# Side-chain changes in a nanobody designed against a YbaB/EbfC family protein

The target, a YbaB/EbfC family DNA-binding protein from Actinomycetes: MAARTRAVADRLNQVKATARDANDLAEVTVDSTGVLIDLKLSERIQRVPPDAVARAILNAAQQARVEAAKKSRDVVTEVMGPDSVAARTIAEQIEQRLQRSADEERREGIIR

The starting binder, a 123-residue nanobody: EVQLVESGGGVVQPGRSLRLSCAASGFLILFFPMHWVRQAPGKGLEWIGNILTGGITNYNPSLKSLVTISRDDSTNTLYLQMNSLRAEDTAIYYCARDDGPRGSPDVDGFDYWGKGTLVTVSS

Co-folded model of the target and the binder:
């Protein structure tokens, strides 16, 4: 138990996910918990309205969080075993935590 | 099964320090806001503070100088360090998990609680 928890934590500290928006205006990198750790913008943003840049960043960030959730789920499943009920429960919790904010924002009408 | 178990309580003299632990199982504390709450005899619940998924801590302003919250993700354990303890710090101390996105101090939003550990500050 303790050795597997330490192994999971060590592996999760290495998880990063990078994604770009559909128009290649923004590239976002997040860690396993969905925290933004890097942002790169194309020079093309100089010819695009600020609202479009904001949407590109949000889109790239959501895609990066989806990928981080997949990678984090894979770590938990690999370290704890795919047959473990506990591993599947934890993996589902991670996916829900990382992907929830986009769904909540759309439901609340924050992102239109 | 989600479980939270507090430990480290006991009788301590005024002016001393004490560190409480909260061992979590069934989930990874790295992915949830985690909170400390206490209840003095005959009183209501008092929020002490939290640690958010990104590691940022927030504290009840009345306790800010006396407490520190930390966690160890490798042991899945939450900690509360309390300094300069006073008789009024006598209470049952609880850790709790928050399922909300922002880590609100509203205890009604906490979905899992430990059984608590008693701290008695007495000469």
């Amino acid at each position: 138990m303790a050795a597997r928890t330490r192994a999971v934590a060590d592996r999760l500290n290495q998880v990063k996910a990078t994604a770009r928006d559909a128009n290649d205006l923004a590239e976002v990198t997040v860690d396993s918990t969905g925290v933004l750790i890097d942002l790169k913008l194309s020079e093309r943003i100089q010819r695009v309205p600020p609202d479009a840049v904001a949407r590109a960043i949000l889109n790239a960030a959501q895609q990066a969080r989806v990928e981080a959730a997949k990678k984090s789920r894979d770590v938990v499943t690999e370290v704890m075993g795919p047959d473990s009920v506990a591993a599947r429960t934890i993996a589902e919790q991670i996916e829900q935590r990382l992907q929830r904010s986009a769904d909540e924002e759309r439901r609340e009408g924050i992102i239109r | 099964e989600v479980q939270l178990v507090e430990s480290g309580g006991g009788v301590v003299q005024p002016g001393r320090s004490l560190r409480l632990s909260c061992a979590a199982s069934g989930f990874l504390i790295l992915f949830f806001p985690m909170h400390w709450v206490r209840q003095a005899p005959g009183k209501g619940l008092e929020w002490i503070g939290n640690i958010l998924t990104g590691g940022i801590t927030n504290y009840n302003p009345s306790l800010k100088s006396l407490v520190t919250i930390s966690r160890d993700d490798s042991t899945n354990t939450l900690y509360l360090q309390m300094n300069s303890l006073r008789a009024e710090d006598t209470a049952i101390y609880y850790c709790a998990r928050d399922d909300g996105p922002r880590g609100s101090p509203d205890v009604d939003g906490f979905d899992y609680w430990g059984k608590g550990t008693l701290v008695t500050v007495s000469s």

The site was mostly helical, including target R6, L12, I90, Q93, I94 and R97, with S32, T33, V35 and R100 in loops. The nanobody met it mainly through its CDR1 and CDR3 loops, while framework S74 rested against target R6. All structures and binding effects here came from computation, not measurement.

Each step changed the incumbent, meaning the best design so far. Numbering is sequential along each chain and follows no antibody scheme, and changed positions always belong to the binder.

## Step 1: L to M at position 30, F to L at position 31

In CDR1, L30 lay against target L12 and T33. F31 touched both, plus target S32 and I94, and made a backbone hydrogen bond to target R97. With both changes in place, the binder was predicted to bind more loosely, so the start remained the incumbent. No reliable pose emerged. Leucine may have filled the ring's space poorly, though the two changes were not separated.

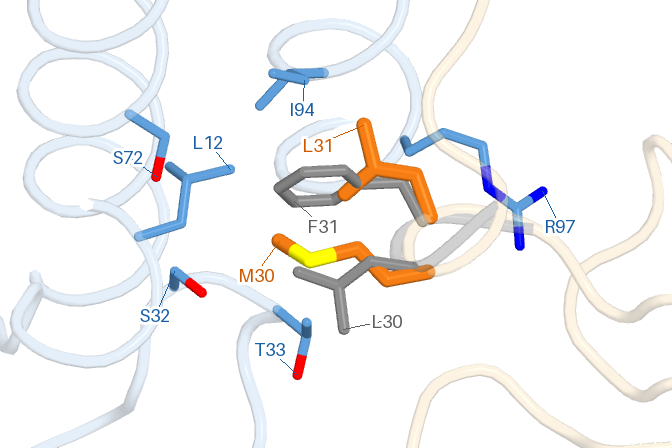
L to M at position 30 and F to L at position 31, overlaid on the earlier pose, with old side chains gray, new ones orange, and target L12, S32, T33, I94 and R97 blue. In every panel, a dashed line is a polar contact in that particular model; some don't hold up in repeat predictions, and the text doesn't count them.

## Step 2: G to D at position 100

G100 in CDR3 hydrogen-bonded through its backbone to target R97. Judged against the incumbent, the variant's predicted hold was looser, and it was dropped. It could not be placed with confidence. An acid near arginines looks attractive, but this loop may have needed glycine's small size or backbone freedom.

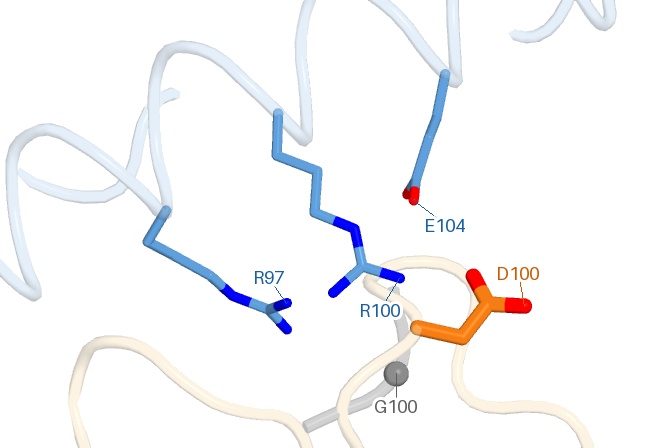
G to D at position 100, with target R97, R100 and E104.

## Step 3: P to G at position 101

P101 in CDR3 only grazed target R97. The computed call was weaker binding, and proline stayed. The variant's pose was uncertain. Proline restricts a backbone while glycine frees it, so the change plausibly loosened the loop carrying binder D99 and G100.

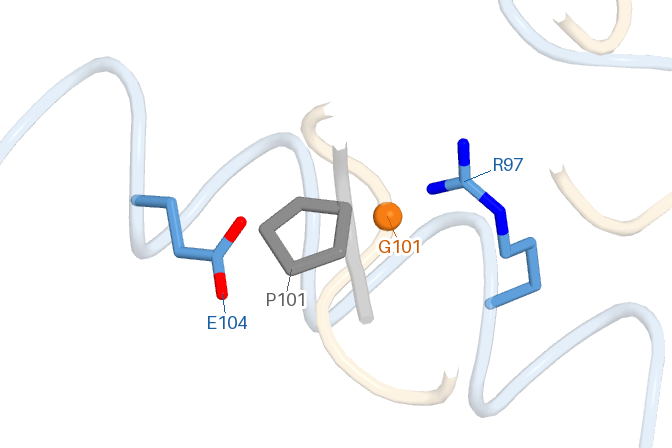
P to G at position 101, with target R97 and E104.

## Step 4: L to M at position 30, F to Y at position 32

L30 sat against target L12 and T33, and its CDR1 neighbor F32 against target R97. Under this pair, predicted affinity went up sharply, and the variant became the incumbent.

M30 and Y32 kept the same partners, so the contacts did not explain the gain. Flexible methionine might have fitted better, or tyrosine's more polar ring might have suited the arginine, but neither change could be credited alone.

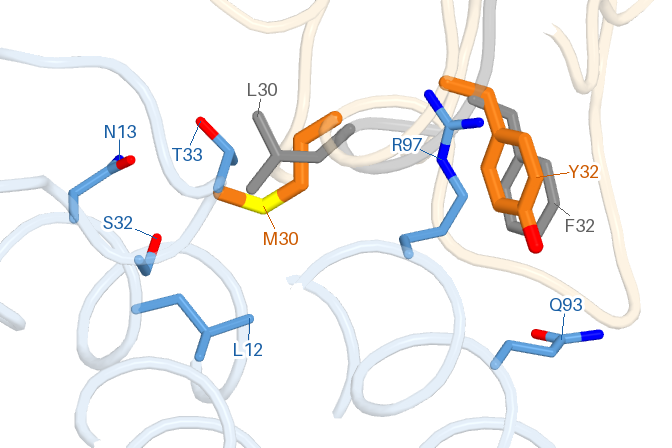
L to M at position 30 and F to Y at position 32, with target L12, T33, Q93 and R97.

## Step 5: F to S at position 31

The F31 ring nestled among target L12, S32, T33 and I94. Once serine replaced it, the binder was expected to bind far more loosely, and F31 was kept. There was no dependable pose. Small, polar serine probably left a largely nonpolar patch uncovered, which also fitted the loss in step 1.

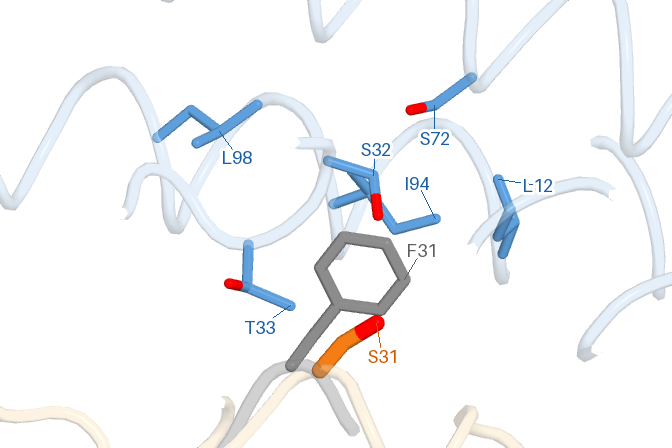
F to S at position 31, with target L12, S32, T33, I94 and L98.

## Step 6: D to T at position 98

D98 in CDR3 made only marginal contact with target R97. Compared with the incumbent, the variant had a looser modelled grip and was set aside. T98 made no consistent target contact. The aspartate may have helped shape the loop, or supplied useful negative charge near the target's arginines.

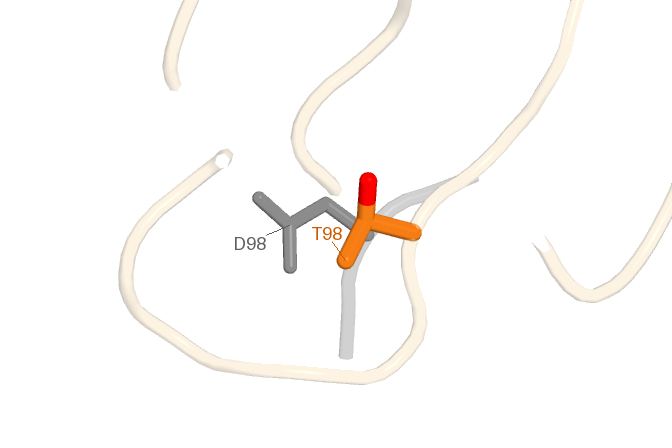
D to T at position 98, with no target residue near enough to draw.

## Step 7: G to F at position 54

G54 in CDR2 brushed target V35. The prediction was much weaker binding, so the incumbent stood. No convincing bound arrangement was found. A ring could in principle cover a valine, but there may have been too little room, or the loop may have needed a conformation that favors glycine.

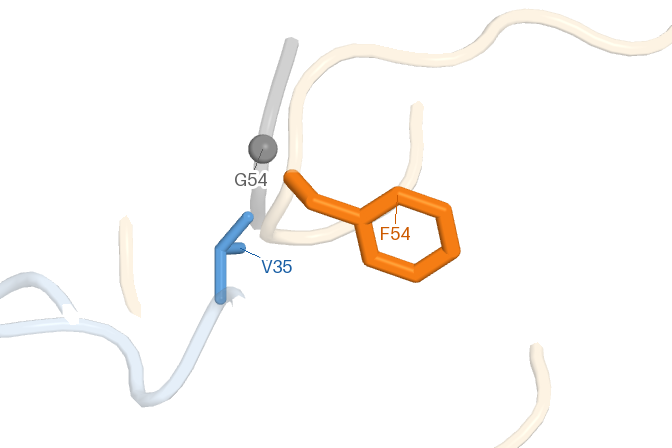
G to F at position 54, with target V35.

## Step 8: Y to L at position 32

Y32 leaned on target R97. With leucine there, computed affinity fell steeply, and tyrosine was retained. The pose was unresolved. Aromatic rings can stack against arginine's flat, charged end, and losing that option would explain why both phenylalanine and tyrosine supported a defined complex while leucine did not.

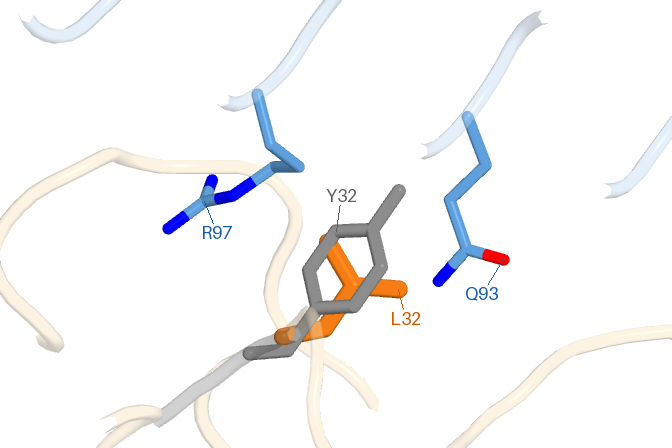
Y to L at position 32, with target Q93 and R97.

## Step 9: T to E at position 53

T53 in CDR2 lightly touched target T33, V35 and R97. With glutamate installed, the binder was predicted to bind more tightly, and the change was carried forward. E53 rested against target T33 and formed a salt bridge with target R97. Its extra reach and negative charge likely turned a glancing contact into a useful one, giving that arginine another acidic partner alongside binder D99.

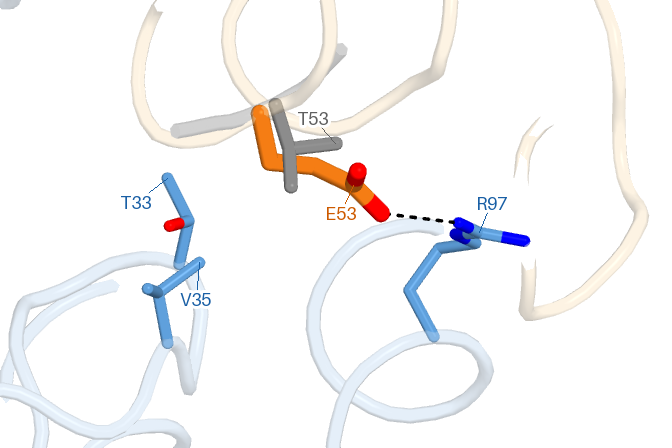
T to E at position 53, with target T33, V35 and R97.

## Step 10: M to H at position 30, D to L at position 99

M30 contacted target L12 and T33, while D99 in CDR3 made salt bridges and backbone hydrogen bonds to target R97 and R100. Against the incumbent, the predicted hold was far looser, and neither change was kept.

H30 retained its packing and added a hydrogen bond to target S32, but L99 kept only the backbone bond to target R97. Binder G100 lost its bond to that arginine, and binder F31 traded target S32 for S72. The missing salt bridges were the likeliest cause, although histidine could have contributed.

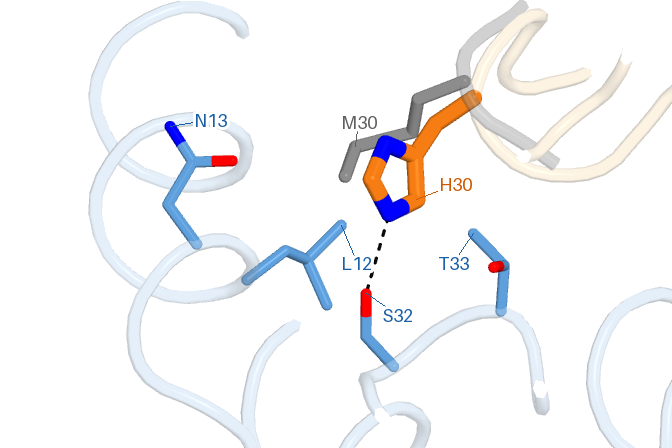
M to H at position 30, with target L12, N13, S32 and T33.

## Step 11: G to H at position 26, G to K at position 109

G26 in CDR1 made a backbone hydrogen bond to target Q93, and G109 in CDR3 had no stable target contact. The computed call was essentially unchanged binding, so the incumbent remained. H26 preserved the backbone bond and K109 found no lasting partner, suggesting that neither new side chain mattered much to the interface.

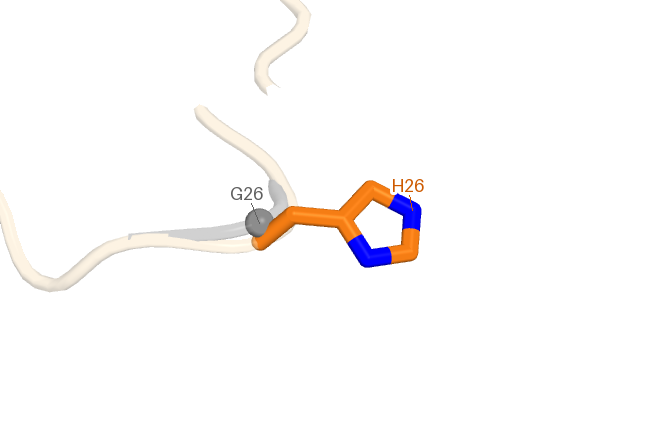
G to H at position 26, with no target residue close enough to show.

## Step 12: F to T at position 27

F27 in CDR1 skimmed target I90 and Q93. Under this change, predicted affinity rose, and the variant took over as incumbent. T27 hydrogen-bonded to target Q93. A small hydroxyl-bearing residue apparently suited the glutamine's amide better than a large ring that hardly engaged it.

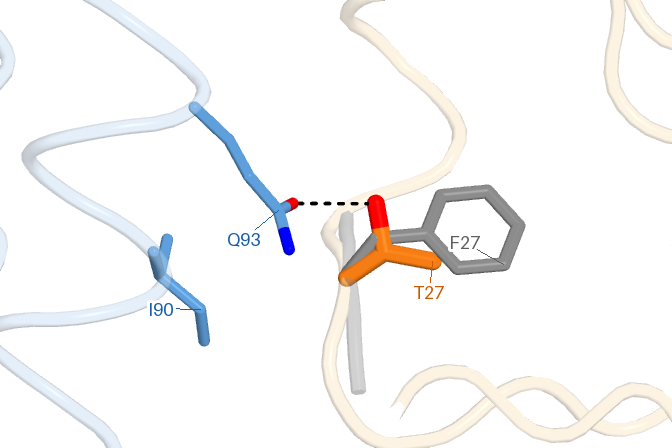
F to T at position 27, with target I90 and Q93.

## Step 13: T to Y at position 27, E to N at position 53

T27 bonded to target Q93, while E53 touched target T33 and paired with target R97. Once both were replaced, the binder was expected to bind far more loosely, and the pair was rejected.

Y27 scarcely reached target I90 and Q93, and binder G26 lost its backbone bond to that glutamine. N53 hydrogen-bonded to the backbone of target T33 but made no salt bridge. That neutral bond probably could not offset the losses, though the blame could not be divided between the changes.

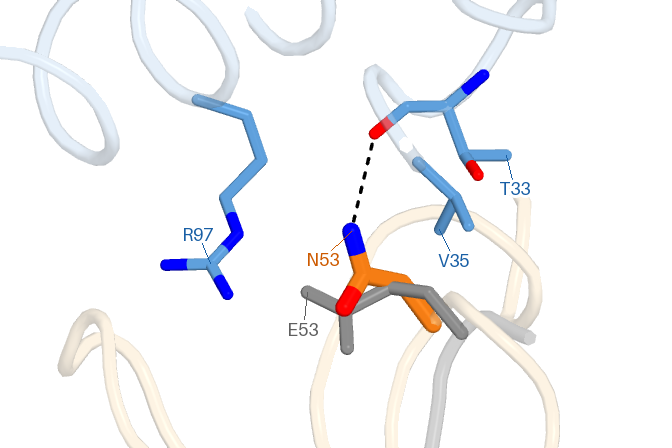
E to N at position 53, with target T33, V35 and R97.

## Step 14: P to D at position 33, R to T at position 97

Binder P33 in CDR1 just reached target R97, and the binder's own R97, in CDR3, just reached target Q93. Relative to the incumbent, the modelled hold was much looser, so both original residues stayed. Without a trustworthy pose, contacts offered no explanation. Both positions lay at loop bases and may have supported loop shape.

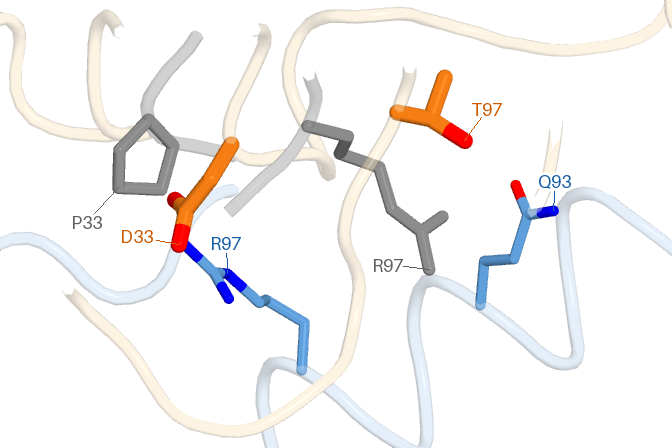
P to D at position 33 and R to T at position 97, with target Q93 and R97.

## Step 15: G to E at position 26, G to Y at position 54

G26 bonded through its backbone to target Q93, and G54 sat at the edge of target V35. The prediction was greatly weakened binding, and the variant was discarded.

Yet E26 kept the backbone bond, Y54 pressed against target V35, and binder R102 gained a salt bridge to target E108. These contacts did not account for the loss. Since phenylalanine alone had been costly at position 54, strain from a bulky ring there was the stronger suspect.

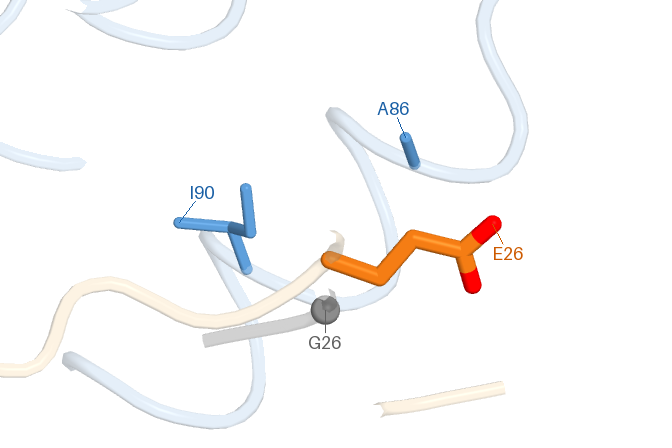
G to E at position 26, with target A86 and I90.

## Step 16: Y to D at position 32, D to Y at position 99

Y32 lay against target R97, and D99 formed salt bridges and backbone bonds with target R97 and R100. Under this swap, computed affinity dropped heavily, leaving the incumbent in place. No pose could be assigned with confidence. The binder's composition was unchanged, which suggested that the placement of ring and acid was what mattered.

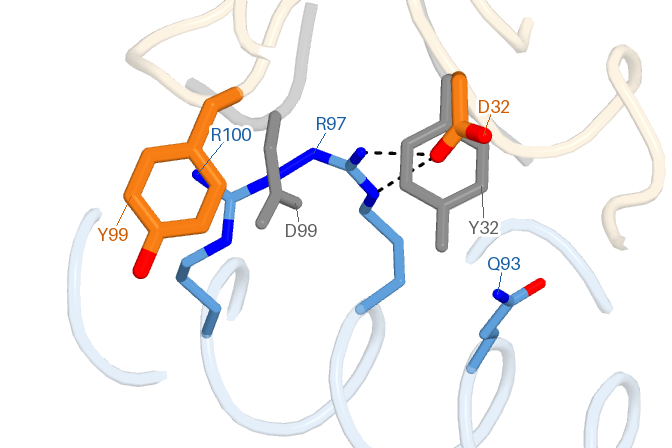
Y to D at position 32 and D to Y at position 99, with target Q93, R97 and R100.

## The final design and what the target wanted

The best design was the variant from step 12: EVQLVESGGGVVQPGRSLRLSCAASGTLIMFYPMHWVRQAPGKGLEWIGNILEGGITNYNPSLKSLVTISRDDSTNTLYLQMNSLRAEDTAIYYCARDDGPRGSPDVDGFDYWGKGTLVTVSS

It carried T27, M30, Y32 and E53, had a confidently modelled interface, and was predicted to bind far better than the start.

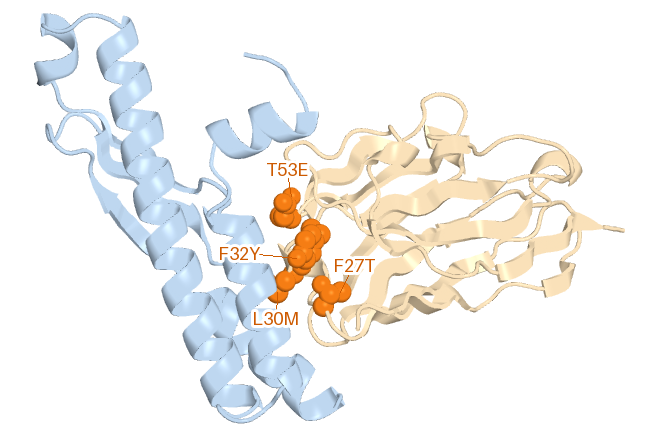
The final complex, with the target pale blue, the binder pale orange, and side chains that differ from the start as orange spheres.

The predictions favored a binder that surrounded target R97, with acids at binder positions 53 and 99, an aromatic ring at 32, and backbone hydrogen bonds from 31, 99 and 100. Binder D99 also paired with target R100.

Beside that charged center, they favored nonpolar cover: binder L28 on target I90, binder M30 on target L12 and T33, and the large ring of binder F31 across target L12, S32, T33, I94 and L98. Small polar residues suited the edges, where binder T27 and the G26 backbone bonded to target Q93, and framework S74 bonded to target R6. Binder L28 and S74 were never varied, so their roles rested on modelled contacts alone.

The predictions disfavored losing the binder's rings at 31 and 32, putting a bulky ring at 54, and the replacements tried at D98, G100 and P101. Variants lacking the acid at 53 or 99, or both P33 and R97 of the binder, also fared badly, though always through paired changes. Extra contacts did not guarantee better predicted binding, and residues that hardly touched the target were often worth keeping, probably because they shaped the loops that did.